# A nanobody against a SnoaL-like protein from Sphingobacterium

Target, the SnoaL-like protein: MKKIIAILLFCGLTTFVQAQSDLTKQDKQTIQAFVSVLKSWDVDKIANLISYDFNNIEAGGKKLKIKDKEAFKKNADKILTKKRGAAIVNAKLSDWERIGAKGFSLQTDQVTIWSDEDGKKIVSIF

Starting nanobody, numbered sequentially along its chain: DVQLVESGGGSVQAGGSLRLSCAASGRTSDIAGVAWFRQAPGKEREFVVAIILETGRTSYADSVKGRFTISVDNAKDTVYLQMNSLKPEDTAVYYCAAQEYDGKKRSFSVYWGLGTQVTVSS

Backbone model:
């Protein structure tokens, strides 16, 4: 039964690895940029990292209609409050994770972030 | 669309337990995460706990760590919140929220339940 034991252990290890994929190079670049511009509170550069084709941005329990960069900048303080900003900036790289083909995510007790599939833009701030 | 129905709320004495359920219906195969929030009268809605379904990673608010436990029953499309050692400060309307991955938009949507009342008496 050596093959069965090896298959089960390998499948178990493979399942765990596949369930929590490593961040891609693009993911890390986007995360680093996002954290950097949050630290400096460069609202224009923050807004450049947001997707406007589609997004789900919620603040204070309400979905905001953020159609373009100007709408994001106008609402930036509501979307990325001091608490949310601190939670993102203080997160370790290991707190971010790639969720298969769906994108990368950060989940904190203040905010959840999702990227697009390619890890290039932020599509959800919740 | 995803529809969420909370249940299991009620009244309990301090120190007691309740188990909340969040049952999902509709297009549930792409729910990526579930969270519980609560809102006490006169207060803003606050985070309680969340889980990323694919990885099982959880994050708890400090005020509930060690007392509350989130769990998932994939067969029933239901997420549970086991609440132990309840305190009067836990009195609130509890809402579940689901993050759905939308393959057409290649992005995420969030859906909210209508809430269930939890009341903890001294």
């Amino acid at each position: 039964m050596k093959k069965i034991i090896a298959i089960l252990l390998f499948c178990g290890l493979t399942t765990f690895v596949q369930a929590q994929s490593d961040l891609t190079k693009q993911d890390k670049q986007t995360i680093q940029a996002f954290v950097s511009v949050l630290k400096s509170w460069d609202v224009d550069k923050i807004a450049n990292l947001i997707s406007y084709d589609f997004n789900n941005i919620e603040a204070g329990g309400k979905k905001l209609k953020i159609k373009d960069k100007e709408a994001f900048k106008k609402n930036a303080d509501k979307i990325l409050t001091k608490k949310r900003g601190a939670a993102i900036v203080n997160a370790k790289l290991s707190d971010w994770e790639r969720i298969g083909a769906k994108g990368f995510s950060l989940q904190t007790d203040q905010v959840t972030i999702w990227s697009d599939e390619d890890g290039k833009k932020i599509v959800s701030i919740f | 669309d995803v529809q969420l129905v909370e249940s299991g709320g009620g009244s309990v004495q301090a120190g007691g337990s309740l188990r909340l359920s969040c049952a999902a219906s509709g297009r549930t195969s792409d729910i990526a995460g579930v969270a519980w929030f609560r809102q006490a009268p006169g207060k803003e809605r606050e985070f309680v706990v969340a889980i990323i379904l694919e990885t099982g990673r959880t994050s708890y608010a400090d005020s509930v760590k060690g007392r509350f436990t989130i769990s998932v029953d994939n067969a029933k499309d239901t997420v549970y919140l086991q609440m132990n050692s309840l305190k009067p400060e836990d009195t609130a309307v509890y809402y579940c929220a689901a993050q759905e991955y939308d393959g057409k938009k290649r992005s995420f949507s969030v859906y909210w339940g209508l809430g269930t009342q939890v009341t903890v008496s001294s």

None of these binders has been made or tested, and every structure and outcome is a computed prediction.

## Tyr101 in the binder's CDR3

Q: The binder's Tyr101 rests against the target's Lys102 and hydrogen-bonds to its Glu117. What does the mutation Y101R do to binding?

A: Predicted binding becomes much weaker, and the variant has no reliable placement on the target. Arginine could in principle pair with glutamate, but charge apparently cannot replace the ring.

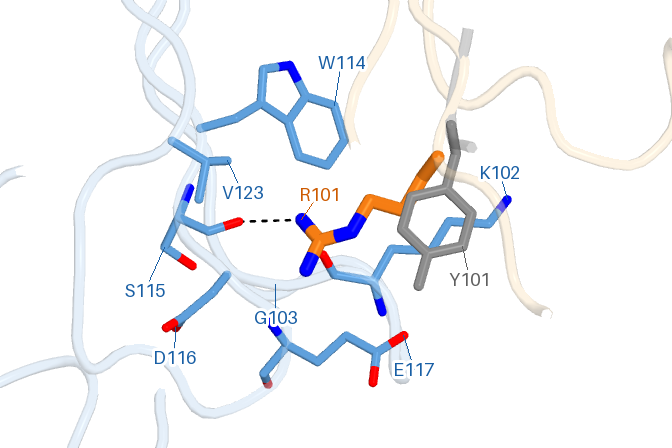
Y101R near the target's Lys102, Trp114 and Glu117, with the old side chain gray, the new one orange and target residues blue. Throughout, dashed lines are the polar contacts of just the one model drawn; the text follows the consensus of the predictions, so the two can differ.

Q: Give me a call on Y101V, at the same spot between Lys102 and Glu117: keep, cut or indifferent?

A: Cut; predicted binding worsens sharply, with no trustworthy pose. Valine is hydrophobic, but it is short and its side chain cannot hydrogen-bond.

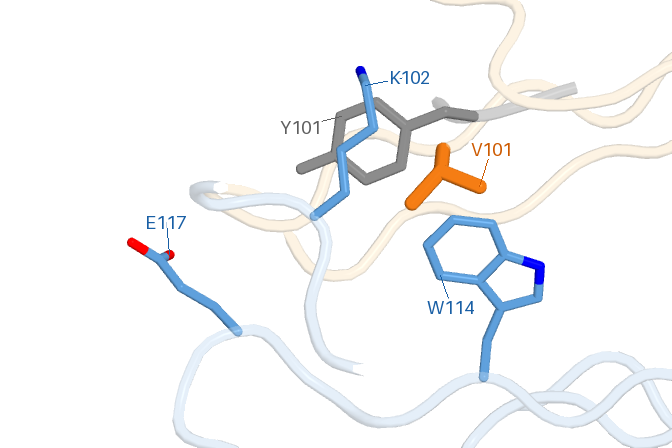
Y101V with the target's Lys102, Trp114 and Glu117.

Q: Does Y101Q improve on the tyrosine's fit against Lys102 and Glu117?

A: No, modelled binding is far worse and the pose is again uncertain. Glutamine can donate a hydrogen bond, so that ability alone seems insufficient.

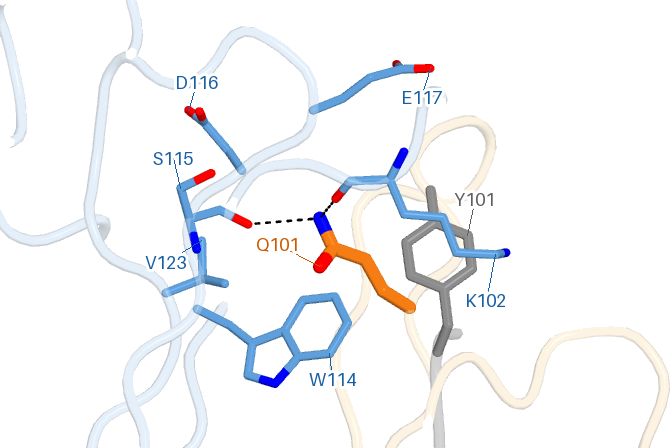
Y101Q among the target's Lys102, Trp114 and Glu117.

## Around the target's Gln107

Q: The binder's Ala50, in CDR2, touches the target's Gln107. What consequence does A50L have?

A: Predicted binding becomes stronger, and this variant becomes the incumbent, the design that later mutations build on. Leucine still meets Gln107. The binder's Gln99 gains hydrogen bonds to the target's Gln107 and Trp114, and its Phe108 reaches Lys102, while framework residues Phe37 and Trp112 leave the target's Phe126. The larger side chain probably fills spare room and settles its neighbours.

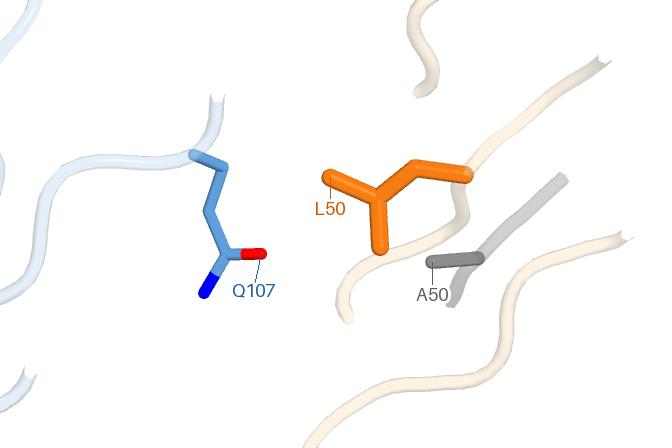
A50L beside the target's Gln107.

Q: The binder's Gln99 now hydrogen-bonds to the target's Gln107 and Trp114 and lies against Phe126. Keep or cut Q99F?

A: Cut; computed binding falls steeply and no dependable pose emerges. Despite its aromatic neighbours, this position probably needs the amide's hydrogen bonds, and a ring may also crowd it.

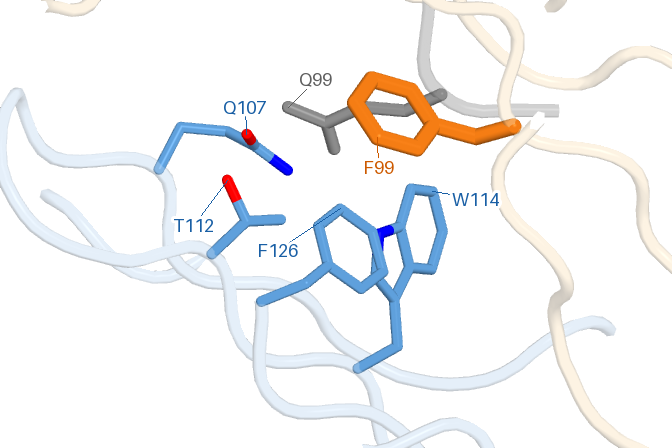
Q99F with the target's Gln107, Trp114 and Phe126.

Q: The binder's Ile52 also leans on the target's Gln107. Does I52Y improve complementarity?

A: No, predicted binding worsens. Tyrosine reaches the target's Glu97, Ile99 and Trp114 and hydrogen-bonds to Ser105, but the binder shifts and its Val110 loses the target's Glu58. New contacts form elsewhere too, yet they apparently fail to make up for isoleucine's compact fit.

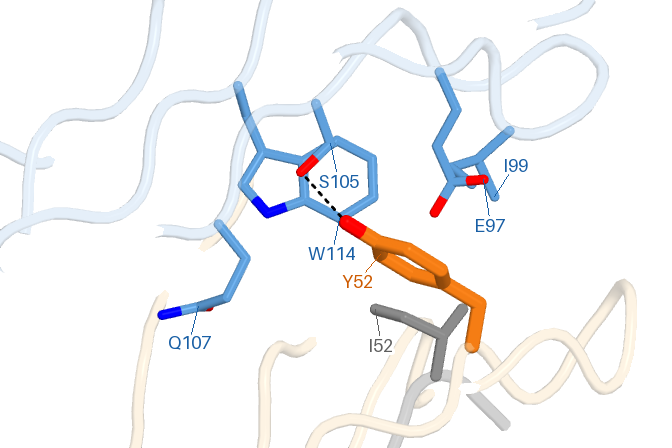
I52Y near the target's Glu97, Ile99, Ser105, Gln107 and Trp114.

## The far end of CDR3

Q: The binder's Val110 touches the target's Glu58 and Phe126. How does V110L affect binding?

A: Predicted binding is about unchanged, so the incumbent stays. The pose moves, and leucine keeps Phe126 but loses Glu58, suggesting some tolerance for size here.

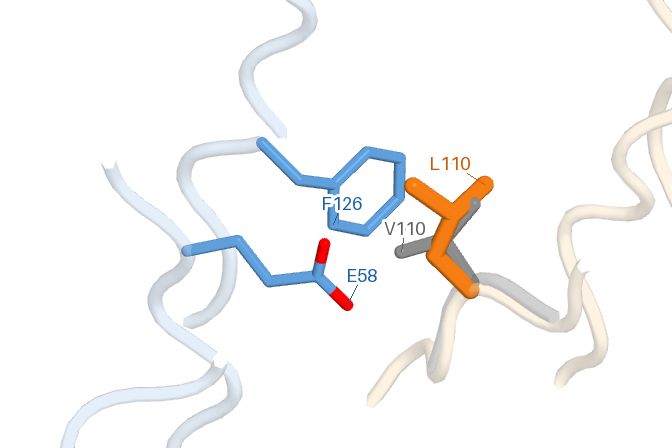
V110L with the target's Glu58 and Phe126.

Q: The binder's Phe108 sits against the target's Lys102 and Trp114, while its backbone hydrogen-bonds to Asn56 and Ser124. What is your call on F108S?

A: Cut; modelled binding is far weaker, without a credible pose. Serine has the same backbone groups, so the likely problem is the lost nonpolar bulk.

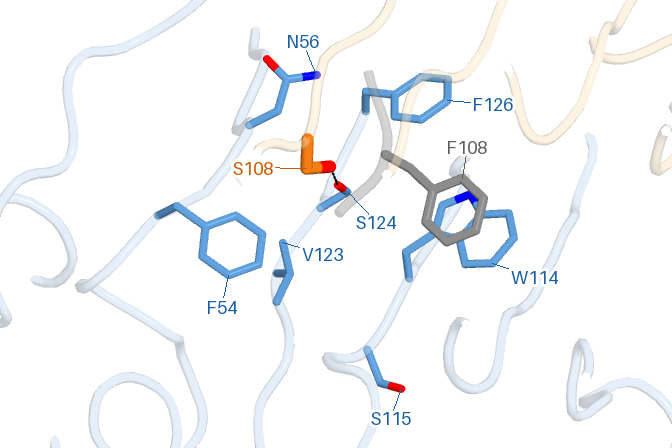
F108S near the target's Asn56, Trp114, Ser124 and Phe126.

## Salt bridges from CDR2 and CDR1

Q: The binder's Arg57 forms a salt bridge with the target's Glu97. Does R57L make a better match?

A: No, predicted binding worsens. Leucine only grazes Glu97 and the binder moves, as might be expected when an acidic residue loses its charged partner.

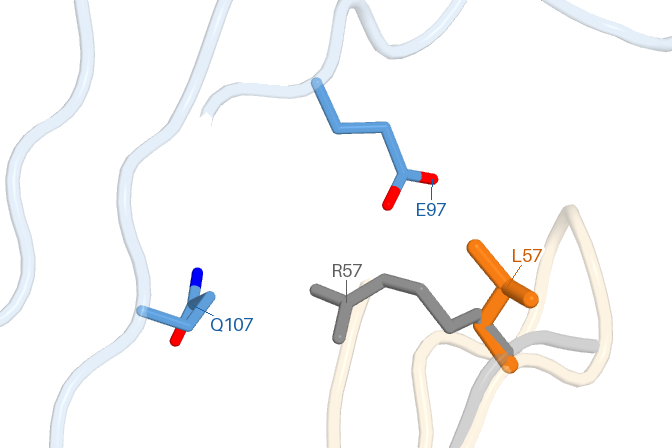
R57L with the target's Glu97 and Gln107.

Q: The binder's Asp30 pairs with the charge of the target's Lys102. What follows from D30T?

A: Binding is predicted to weaken. Threonine makes no lasting contact with the target. The binder's Tyr101 gains packing against Glu117, but this evidently does not repay the lost salt bridge.

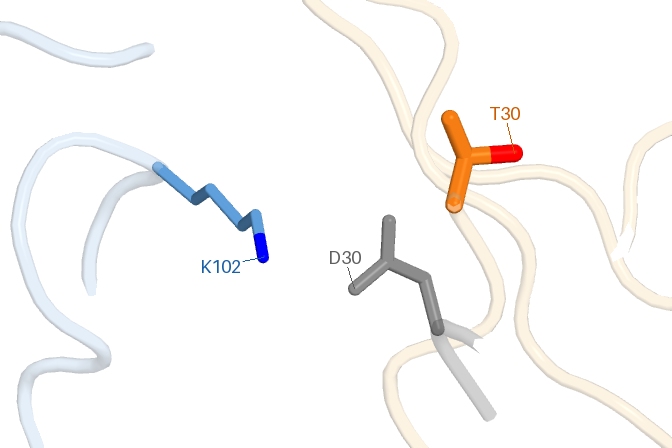
D30T beside the target's Lys102.

## CDR3 near the target's Lys102 and Trp114

Q: In the incumbent, Tyr101 still contacts the target's Lys102 and Glu117. Keep, cut or indifferent on Y101K?

A: Cut; predicted binding drops heavily and the placement is unreliable. Like arginine, lysine lacks a ring and brings positive charge close to Lys102.

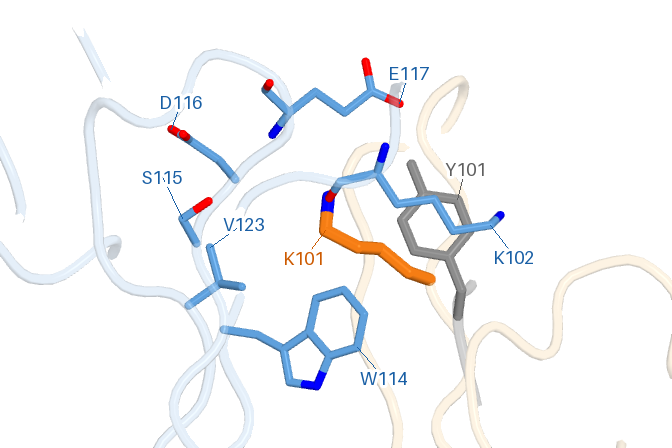
Y101K among the target's Lys102, Trp114 and Glu117.

Q: Does F108A, replacing the binder's ring that lies against Lys102 and Trp114, improve the fit?

A: No, computed binding is much worse, with no convincing pose. Alanine removes serine's polarity from the argument: a methyl group seems simply too small.

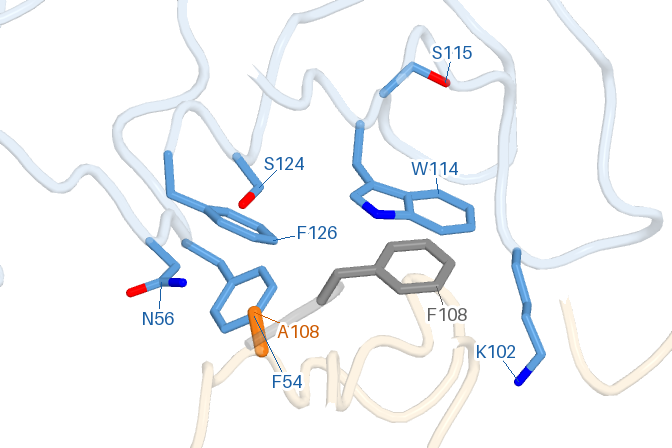
F108A near the target's Lys102, Trp114 and Phe126.

Q: What consequence does Y101H have, in place of the tyrosine that touches Lys102 and bonds to Glu117?

A: Predicted binding becomes weaker, though less so than with the other replacements. Histidine contacts the target's Lys102 and Trp114 and hydrogen-bonds to the backbone of Lys102 and Ser115. The Glu117 bond is gone, and the binder's Ser107 leaves the target's Phe54. An aromatic ring appears to preserve the docking, with tyrosine's longer reach adding the link to Glu117.

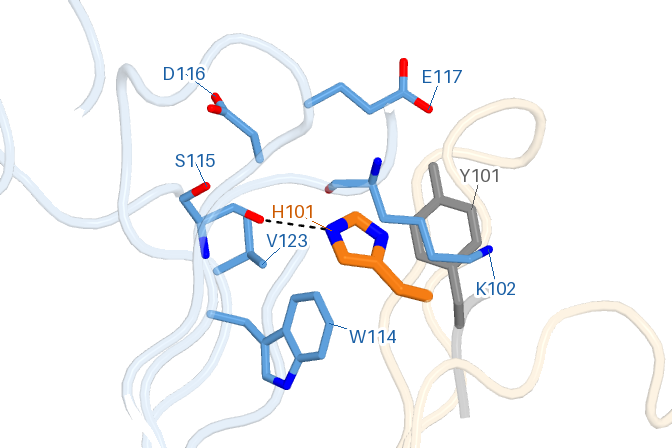
Y101H with the target's Lys102, Trp114, Ser115 and Glu117.

## Ile52 in the binder's CDR2

Q: Give me a call on I52Q, where the binder's isoleucine meets the target's Gln107.

A: Cut; predicted binding worsens. Glutamine keeps that contact, but the pose shifts. The binder's Glu54 gains a salt bridge to Lys102 and its framework touches Phe126, while its Gln99 and Phe108 lose hydrogen bonds to the target's Gln107 and Ser124, respectively. As with tyrosine, replacing isoleucine seems to unsettle the wider interface.

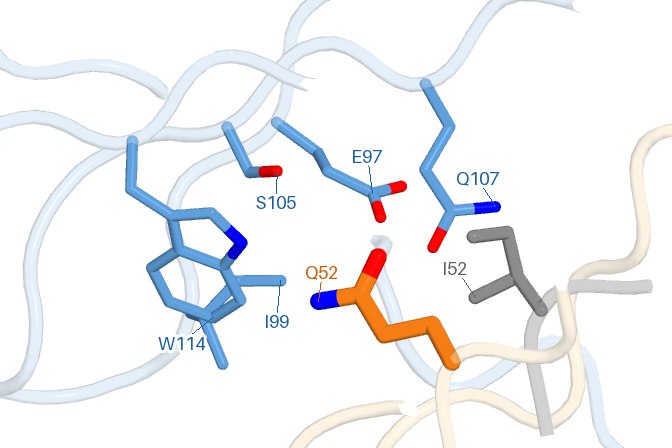
I52Q near the target's Glu97, Ile99, Gln107 and Trp114.

## CDR3 along the target's Phe54, Val123 and Phe126

Q: The binder's Ser107 lies against the target's Phe54 and Val123. Does S107I improve complementarity?

A: Yes, predicted binding improves greatly, and this variant, which retains A50L, becomes the incumbent. Isoleucine keeps those contacts and adds Asn55. The binder's Phe108 now reaches Phe126, although its Val110 and Trp112 let go of the target's Glu58. A branched hydrocarbon probably covers this greasy patch better than a small hydroxyl-bearing side chain does.

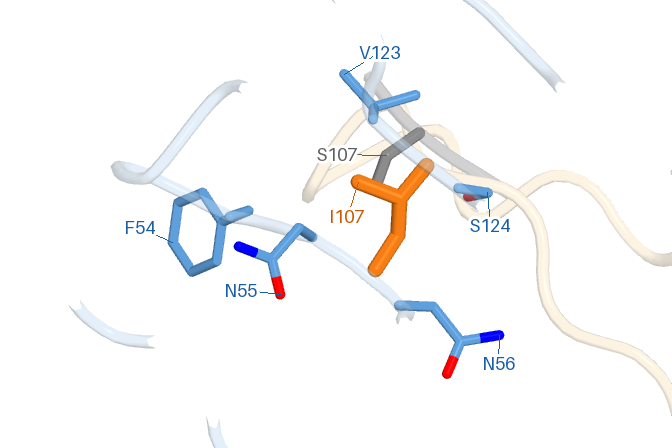
S107I with the target's Phe54, Asn55 and Val123.

Q: The binder's Phe108 now touches the target's Lys102, Trp114 and Phe126. What does F108V do to binding?

A: Very little, by prediction, and the incumbent stays. Valine loses Lys102 but keeps Trp114, Phe126 and the backbone bonds to Asn56 and Ser124. Moderate hydrophobic bulk seems enough, though serine and alanine were tried without Ile107, which may help here.

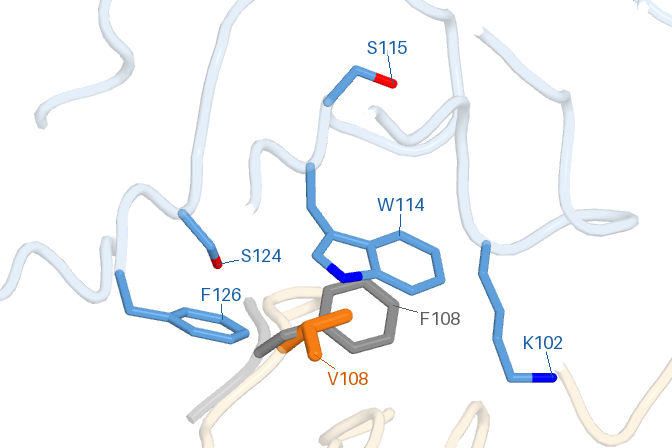
F108V near the target's Lys102, Trp114, Ser124 and Phe126.

## The target's Glu97

Q: The binder's Arg57 both lies along the target's Glu97 and pairs with its charge. Keep or cut R57A?

A: Cut; modelled binding is far weaker. Alanine has no stable contact, the pose shifts, and the binder's Ile52 and Glu54 lose the target's Gln107 and Ile99, respectively. Arginine may steady this whole stretch of CDR2.

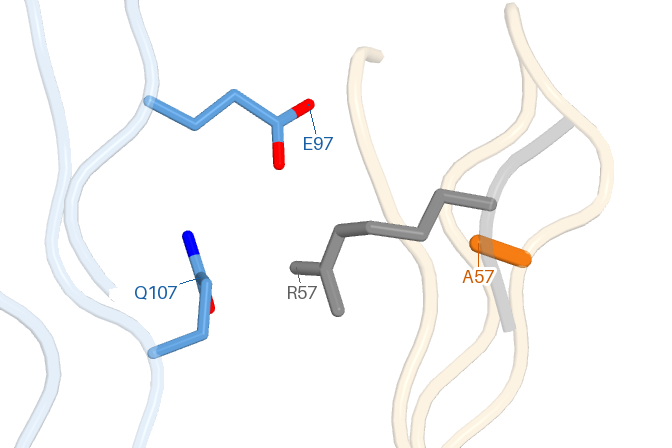
R57A with the target's Glu97 and Gln107.

Q: Does R57K improve on that arginine's pairing with Glu97?

A: No, predicted binding worsens. Lysine keeps the salt bridge but not the packing, which suggests that arginine's broad, flat tip matters along with its charge.

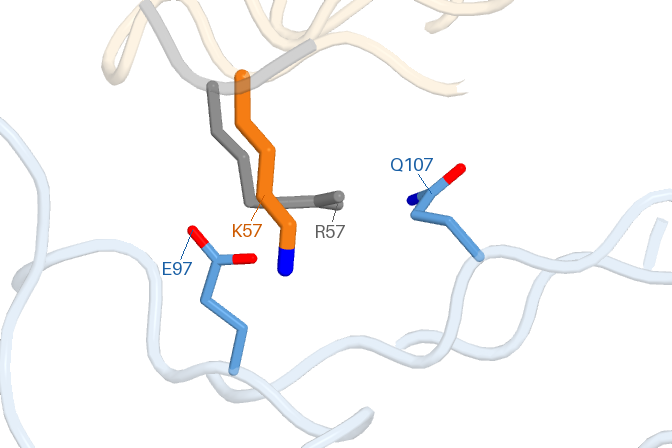
R57K beside the target's Glu97 and Gln107.

## The whole interface

The best design carries A50L and S107I. It is predicted to bind far better than the starting nanobody, and its interface is modelled with confidence.

Final nanobody: DVQLVESGGGSVQAGGSLRLSCAASGRTSDIAGVAWFRQAPGKEREFVVLIILETGRTSYADSVKGRFTISVDNAKDTVYLQMNSLKPEDTAVYYCAAQEYDGKKRIFSVYWGLGTQVTVSS

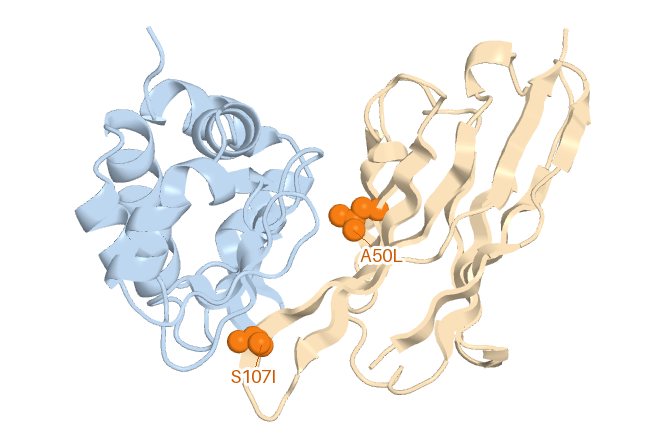
The final complex, with the target pale blue, the binder pale orange and the side chains that differ from the start as orange spheres.

The predictions favor branched hydrophobic side chains at binder position 107, against the target's Phe54 and Val123, and at position 50, against its Gln107. Binder position 108 needs nonpolar bulk against Trp114 and Phe126, with valine doing about as well as phenylalanine alongside Ile107. Position 110 accepts valine or leucine.

They also favor keeping the binder's specific pairings: Tyr101 with the target's Lys102 and Glu117, Gln99 with its Gln107 and Trp114, Arg57 with its Glu97, and Asp30 with its Lys102.

The computed outcomes argue against non-aromatic residues at binder position 101, very small ones at 108, phenylalanine at 99, and tyrosine or glutamine in place of Ile52. They also argue against removing the charge at 30 or 57, or even exchanging Arg57 for lysine.